Antibody Fv variants against an Oxalobacter putative ribosomal subunit interface protein

This site on the putative ribosomal subunit interface protein from Oxalobacter mixes several kinds of chemistry. A binder faces a strand edge with exposed backbone groups, and beside it a sheet where hydrophobic side chains lie among charges of both signs. Covering the former must be balanced against stripping water from the latter.

Target: MAPTIITKGIKAGEAIQEYIQERMDTMLSHTQNSIDYIMIRLSDTNRIKSGFKKRCLIQLSLPGMSPIVVTEFAADMKSAFDSATRRASRLLNKTLSKAKEISHTTMPLYINRPILDLN

Starting Fv: VH: EVQLVQSGAEVKKPGASVKVSCKASGYTFTYSAIHWVRQAPGQGLEWIGGIFLRSLHAKYRQKFQGRVTMTADTSTSTVYMELSSLRSEDTAVYYCARRYYPWISSSFIETLDVWGQGTLVTVSS VL: DVQVTQSPSSLSASVGDRVTITCRSSQSLDGPGTFIYLSWYLHKPGKAPQLLIYEASDRASGVPDRFSGSGSGTDFTLTISSLQPEDFATYYCMQDVNDPFTFGQGTKVEIK

The two are predicted to dock like this:
Amino acid sequence: MAPTIITKGIKAGEAIQEYIQERMDTMLSHTQNSIDYIMIRLSDTNRIKSGFKKRCLIQLSLPGMSPIVVTEFAADMKSAFDSATRRASRLLNKTLSKAKEISHTTMPLYINRPILDLN
Amino acid sequence: EVQLVQSGAEVKKPGASVKVSCKASGYTFTYSAIHWVRQAPGQGLEWIGGIFLRSLHAKYRQKFQGRVTMTADTSTSTVYMELSSLRSEDTAVYYCARRYYPWISSSFIETLDVWGQGTLVTVSS
Amino acid sequence: DVQVTQSPSSLSASVGDRVTITCRSSQSLDGPGTFIYLSWYLHKPGKAPQLLIYEASDRASGVPDRFSGSGSGTDFTLTISSLQPEDFATYYCMQDVNDPFTFGQGTKVEIK
């Protein structure tokens, strides 16, 4: 499953693209039919106060549920992406477990609002 | 060339159903969602719903819930919209439109970028 | 539901005129990251709608430079810097930040 990678103010070189694909294949290996799309936004920020300049946002669109949205910042893009991917994977697994429980009763209508990070 | 080609005009009686097709070409079909929008005579554009082609999950505007069904045949890259219990106010031109999710882009178009030619559905006694 | 409202409902203009159309949303159209879920379409009778502007200000492929968009949050503007004969059409803004996706009522641009 290929995610959509959106870049702003940076370039995503071939090495980072291959790394992203590998990590997404791992995260999605058991869940492809449970996701409508994956959006990954990579940007450089003007966060002078924090010293972190790279941002990674991951959005997972789930059938019948609000999207999962995670944002992470780091000094380099790979670190921001790794942190975002870990949190997204954790939220995805938790959300899918709850969806199985709900599907034995009644699924709520999908709304287009992000599920906040509950960790 | 990215194209969406719709089925031809339909004339229906009240209470009937109509099934409009939308065939996609020139891109990776499963990397998209297809949305349906209609325009009744003298009216603006109205969103009906959409279907994500990876999951085959559809979502519908509340006023159409229970009367509309969106399905897809990935082997032919075709989406179908079926509207049942037709009323005279369902007379409209029905458009399919694409939302595409490319692998990588610095200029991602996150909206309805390519539209079908439209299908006139006329509901009359 | 998110409502979007256009102004004016119609206008008459001559070739070469500068035309401005506004779109106001009942709530912010800012989405995750820095994306703005507001687009502009051109629609002529008997034709499919054509995407002009996405993310409030970005021109779609093949759209002439005379079309520009601006705005964020709740207030948006489409500008045609020098109206051409082919620009006489109805223009719609659309929001897709939330379901249902909604269109403005349209602005009909007519030749004087």

All complexes here are modelled, and all outcomes are computed rather than measured. Binder residues are marked HC (heavy chain) or LC (light chain), and unmarked residues belong to the target. Numbering is sequential along each chain. The template is the best design so far, initially the starting Fv.

1. HC S55D+S106Y changes two loops. HC Ser55 in CDR-H2 hydrogen-bonds to Asp36, and HC Ser106 in CDR-H3 grazes Thr7. With both replacements in place, the binder is predicted to fall far short of the template. No reliable pose emerges. Repulsion between the new carboxylate and Asp36 is plausible, though the bulky tyrosine may contribute.

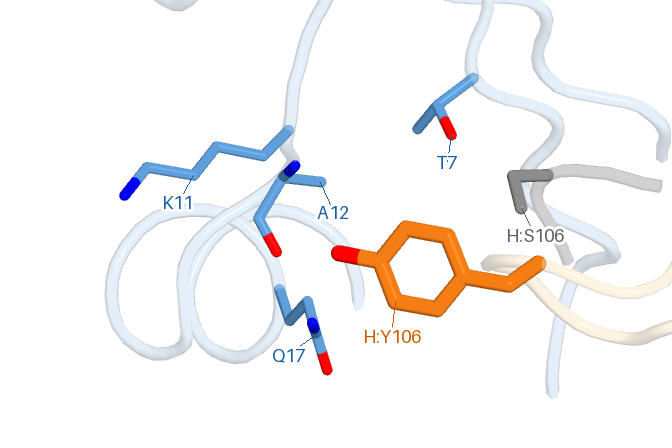
HC S106Y is overlaid on the template's pose near Thr7 and Gln17, with the old side chain gray, the new one orange and target residues blue. Only one of the repeated predictions is pictured each time, with dashes for its possible hydrogen bonds; a bond that most other predictions lack is treated as absent in the text.

2. LC T34E replaces a CDR-L1 threonine that has no lasting target contact. The mutant shows better predicted binding and becomes the template. LC Glu34 forms a salt bridge with Arg55, which probably outweighs the loss of HC Tyr31's contact with Ala2.

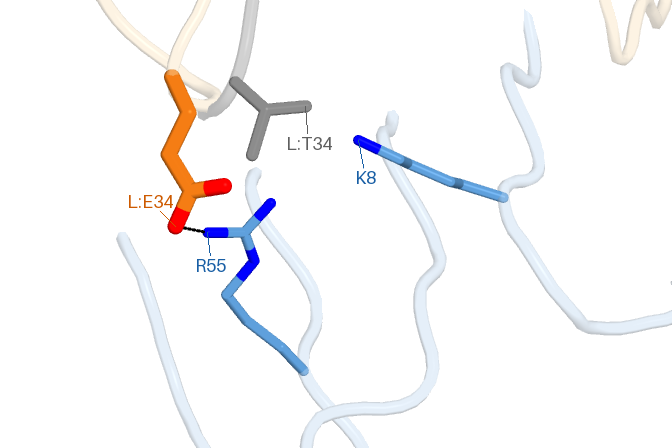
LC T34E is shown with target Lys8 and Arg55.

3. HC Y101F+F108L alters two CDR-H3 aromatics. HC Tyr101 lies against Tyr37 and Met39 and makes a backbone hydrogen bond to Thr4, while HC Phe108 covers Ile6 and Met39. The modelled interaction is about as strong as the template's, so the template stays. Both positions lose Met39 but keep their other partners, and HC Trp103 gains Gln17. The tyrosine hydroxyl appears dispensable.

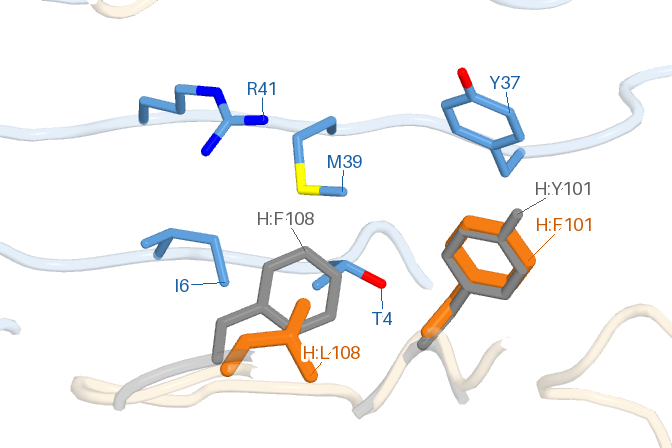
HC Y101F+F108L is shown with target Thr4, Ile6, Tyr37 and Met39.

4. HC F52H+R54F falls in CDR-H2, where HC Phe52 rests on Asp36 and Tyr37 and HC Arg54 hydrogen-bonds to the Ala2 backbone. This mutant is expected to grip the target far worse. It has no dependable pose. Poorer packing by the more polar histidine, or loss of arginine's hydrogen-bond donors, could be responsible.

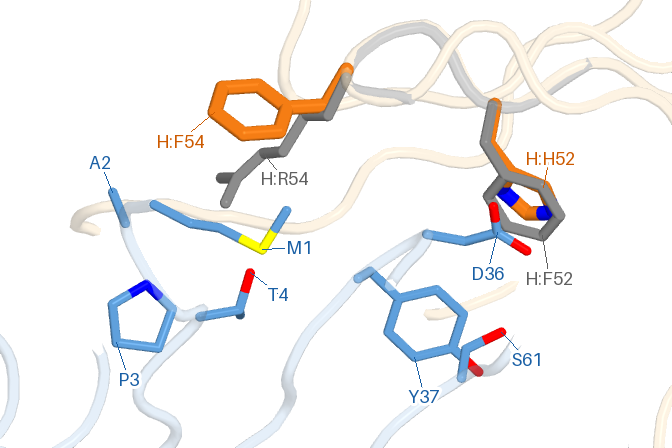
HC F52H+R54F is overlaid on the template's pose near Ala2, Asp36 and Tyr37.

5. HC I34V+E110I pairs a CDR-H1 position lacking steady target contact with HC Glu110 in CDR-H3, which touches Met39 and forms a salt bridge with Arg41. Its computed standing is below the template's. Neither new residue engages the target. LC Gly33 gains a backbone hydrogen bond to Arg41 and LC Phe35 reaches Met39, while LC Pro32 leaves Leu57. A branched hydrocarbon may be a poor neighbour for Arg41, although that replacement is not tested alone.

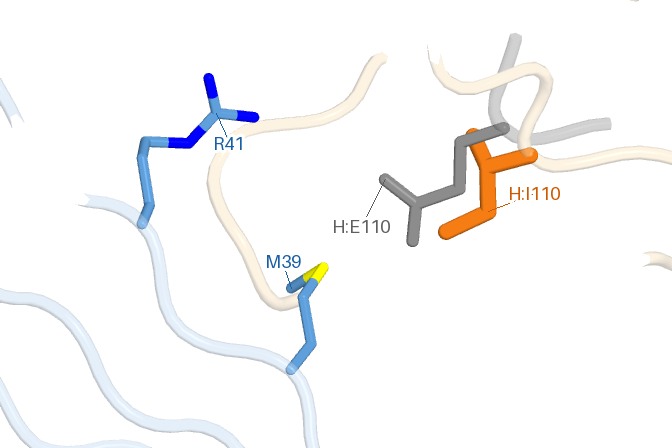
HC E110I is shown with target Met39 and Arg41.

6. HC Y101F+E110N removes the hydroxyl from the ring beside Tyr37 and Met39, and the charge paired with Arg41. With these introduced, predicted affinity rises, and the mutant becomes the template. HC Phe101 keeps Thr4 and Tyr37, while HC Asn110 makes no steady contact. LC Gly33 bonds to Arg41, LC Pro32 moves from Leu57 to Pro67, and HC Trp103 gains Gln17. The salt bridge from HC 110 thus seems unnecessary. Similar contacts appear in mutants 3 and 5, so they explain little of the gain; a small polar residue may simply suit HC 110 better than isoleucine.

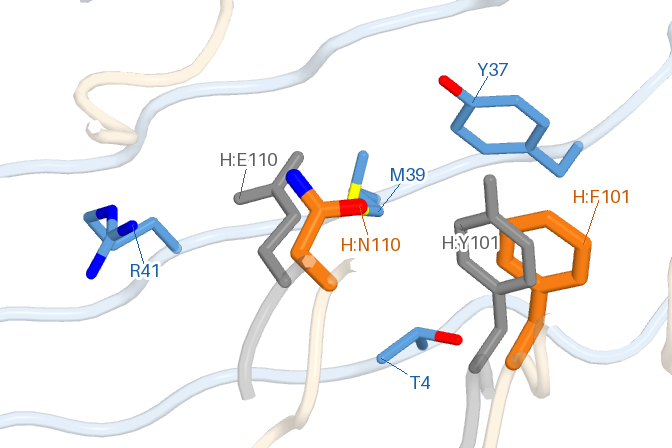
HC Y101F+E110N is shown with target Thr4, Tyr37, Met39 and Arg41.

7. HC H57N + LC E34D shrinks two side chains. HC His57 in CDR-H2 touches Pro63, and LC Glu34 now pairs with Arg41 and Arg55 and lies against Leu57. With both in place, the binder is predicted to outperform the template and takes over that role. HC Asn57 keeps Pro63 and adds a hydrogen bond to Asp36, LC Asp34 retains only the Arg55 bridge, and HC Ile104 gains Thr7. The amide's bond to Asp36 is a likely contributor, but the two effects are not separated.

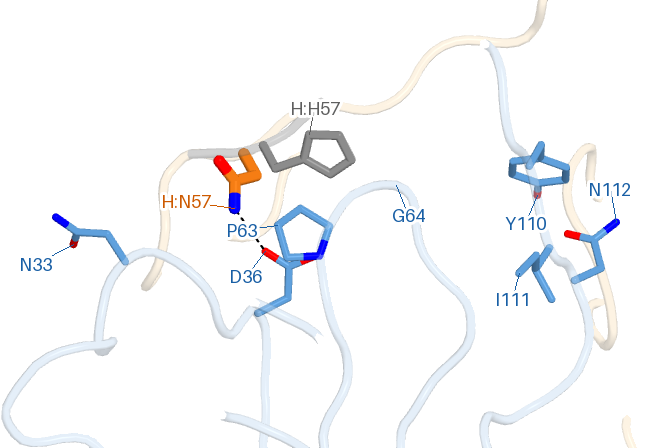
HC H57N is shown with target Asn33, Asp36 and Pro63.

8. HC F52L+F101L exchanges two rings for leucines. Both rings contact Tyr37, and HC Phe52 also meets Asp36. The mutant shows much poorer predicted binding. In a shifted pose, HC Leu52 keeps only Asp36, while HC Leu101 touches Tyr37 and makes a backbone bond to Thr4. The contacts of HC Arg99 with Tyr37, HC Arg54 with Met1 and LC Gly33 with Gln59 suffer too. Flat rings probably enclose Tyr37 better than leucines do.

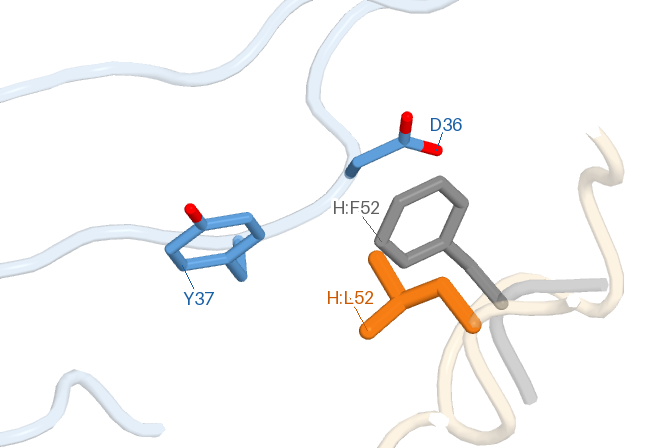
HC F52L is shown with target Asp36 and Tyr37.

9. LC N98Y enlarges a CDR-L3 residue that sits against Asn112. Relative to the template, it weakens the modelled interaction. LC Tyr98 meets Pro114 instead, and the hydrogen bonds from HC Arg54 to Ala2 and HC Arg99 to Tyr37 disappear. The ring may nudge the binder enough to disturb the heavy chain's fit.

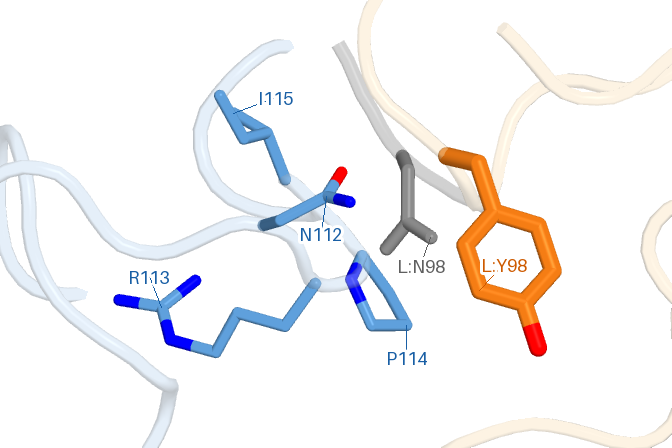
LC N98Y is shown with target Asn112 and Pro114.

10. HC R99W+S105M lies in CDR-H3. HC Arg99 leans on and hydrogen-bonds to Tyr37, and HC Ser105 pairs backbone to backbone with Ile5 and Thr7. This binder is expected to hold the target far less well. Its placement is uncertain. Tryptophan may not reproduce the bond to Tyr37, and methionine may crowd the strand pairing.

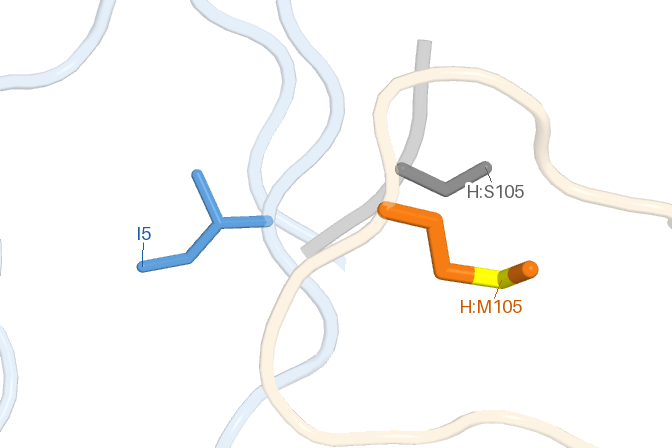
HC S105M is shown with target Ile5.

11. HC F101S puts a small polar residue in place of a ring that contacts Tyr37. The prediction ranks it far below the template. Although no trustworthy pose results, this lone replacement suggests that hydrophobic bulk at HC 101 is important.

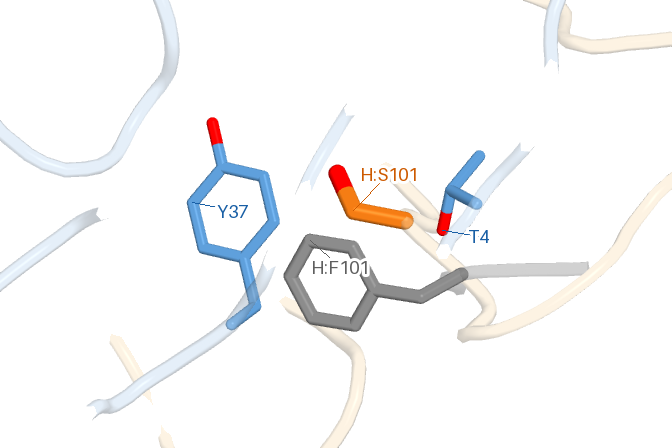
HC F101S is shown with target Thr4 and Tyr37.

12. HC P102G + LC D34L affects both chains. HC Pro102 in CDR-H3 rests on Thr4 and bonds to it through the backbone, while LC Asp34 pairs with Arg55. With these introduced, predicted affinity falls sharply. The model settles on no clear pose. Glycine may loosen the loop and leucine cannot form the salt bridge, so either could be at fault.

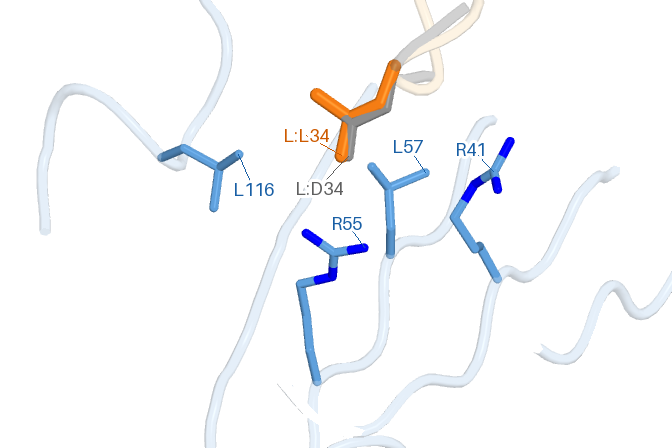
LC D34L is shown with target Arg41, Arg55 and Leu57.

13. HC S106H + LC G33Y adds two rings. HC Ser106 brushes Thr7, and the backbone of LC Gly33 in CDR-L1 hydrogen-bonds to Arg41 and Gln59. With both in place, the binder is predicted to underperform the template by a wide margin. HC His106 bonds to Thr7, and LC Tyr33 contacts Gln59, Val69 and Pro114 but lacks glycine's backbone bonds. The HC Arg99 bond to Tyr37 and the LC Pro32 contact with Pro67 also go. The added packing apparently cannot repay these losses.

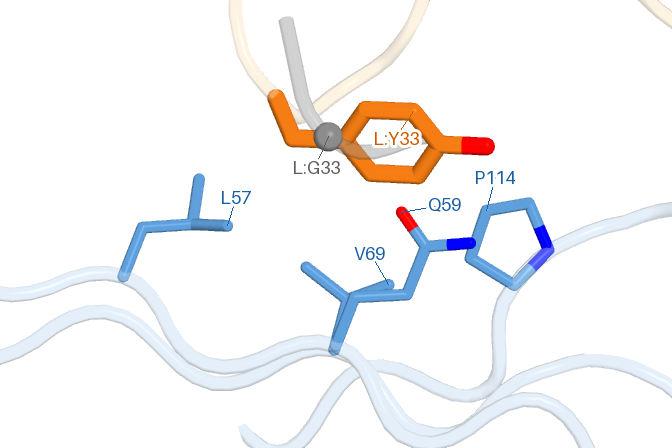
LC G33Y is shown with target Gln59, Val69 and Pro114.

14. HC F101S+P102N makes polar both the residue beside Tyr37 and its neighbour on Thr4. The mutant shows far poorer computed binding. It adopts a different pose, with HC Ser101 touching Gly13 and Ile16 and bonding to the backbone of Ala15 and Ile16. HC Asn102 only skims Ile16. As in mutant 11, losing the ring probably undermines the original fit.

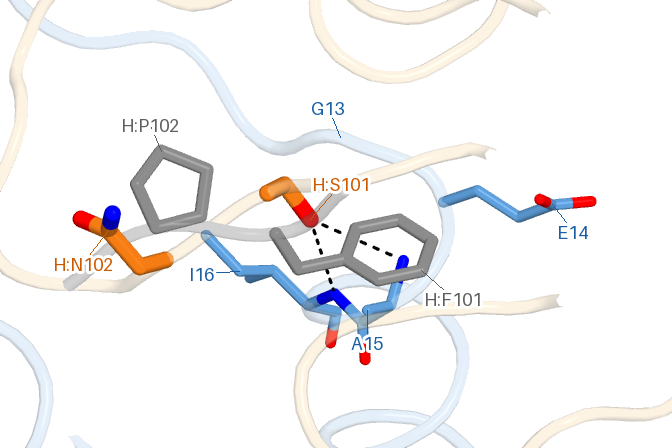
HC F101S+P102N is shown near target Gly13, Ala15 and Ile16, with the template overlaid on the mutant's pose.

15. HC N57H + LC G33N restores histidine where asparagine contacts Asp36 and Pro63, and replaces the glycine bonded to Arg41 and Gln59. The pair makes the modelled interaction weaker than the template's. The pose shifts, and HC His57 keeps only Pro63. LC Asn33 bonds to Gln59 and touches Leu57 and Leu118, while LC Pro32 gains Leu116 and LC Asp34 gains Arg41. However, HC Arg54 and HC Arg99 lose their hydrogen bonds and HC Ile104 leaves Thr7. The light chain's gains seem to come at the heavy chain's expense.

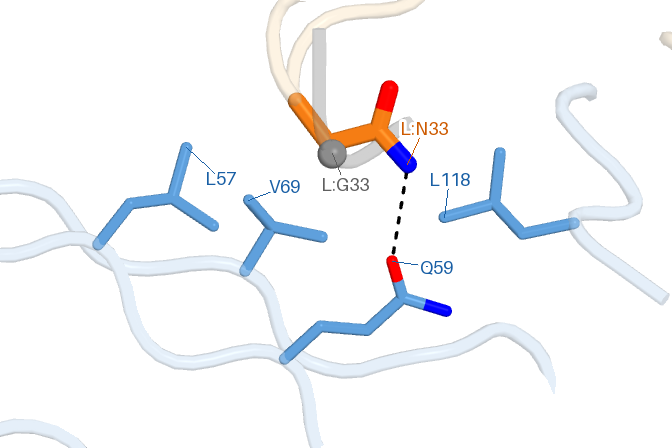
LC G33N is shown with target Leu57, Gln59 and Leu118.

The best design overall is mutant 7, which carries HC H57N+Y101F+E110N and LC T34D relative to the starting Fv and is predicted to bind far better than it, with a confidently modelled interface.

Final Fv: VH: EVQLVQSGAEVKKPGASVKVSCKASGYTFTYSAIHWVRQAPGQGLEWIGGIFLRSLNAKYRQKFQGRVTMTADTSTSTVYMELSSLRSEDTAVYYCARRYFPWISSSFINTLDVWGQGTLVTVSS VL: DVQVTQSPSSLSASVGDRVTITCRSSQSLDGPGDFIYLSWYLHKPGKAPQLLIYEASDRASGVPDRFSGSGSGTDFTLTISSLQPEDFATYYCMQDVNDPFTFGQGTKVEIK

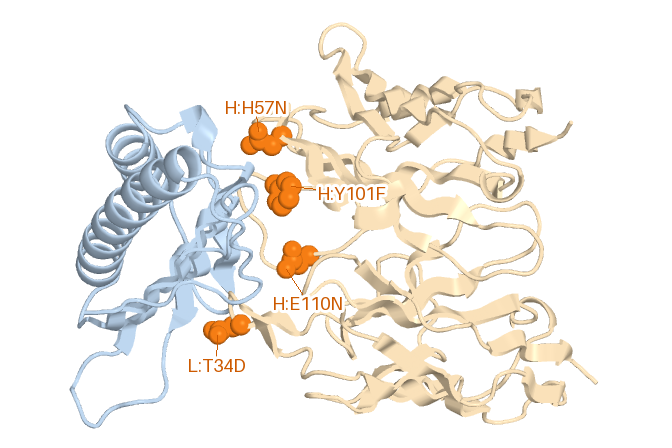
The final complex is shown with the target pale blue, the binder pale orange and side chains that differ from the start as orange spheres.

The predictions favor a CDR-H3 that pairs with the target's strand from Thr4 to Thr7 through the backbones of HC Pro102, Trp103 and Ser105, with hydrophobic cover from HC 103, 104 and 108. Around Tyr37 they favor phenylalanine at HC 52, an aromatic ring at HC 101 and arginine at HC 99. Asp36 is best met by neutral hydrogen-bond donors at HC 55 and 57, the Ala2 backbone by HC Arg54, and Arg55 by a carboxylate at LC 34. Glycine is preferred at LC 33, where the backbone reaches Arg41 and Gln59, and asparagine serves at HC 110.

Single replacements argue against serine at HC 101 and tyrosine at LC 98. Paired replacements argue, less conclusively, against an acid beside Asp36, a hydrophobic residue at HC 110 or LC 34, glycine at HC 102, and extra bulk at HC 105, HC 106 or LC 33. New contacts at the rim are disfavored when they cost hydrogen bonds already in place.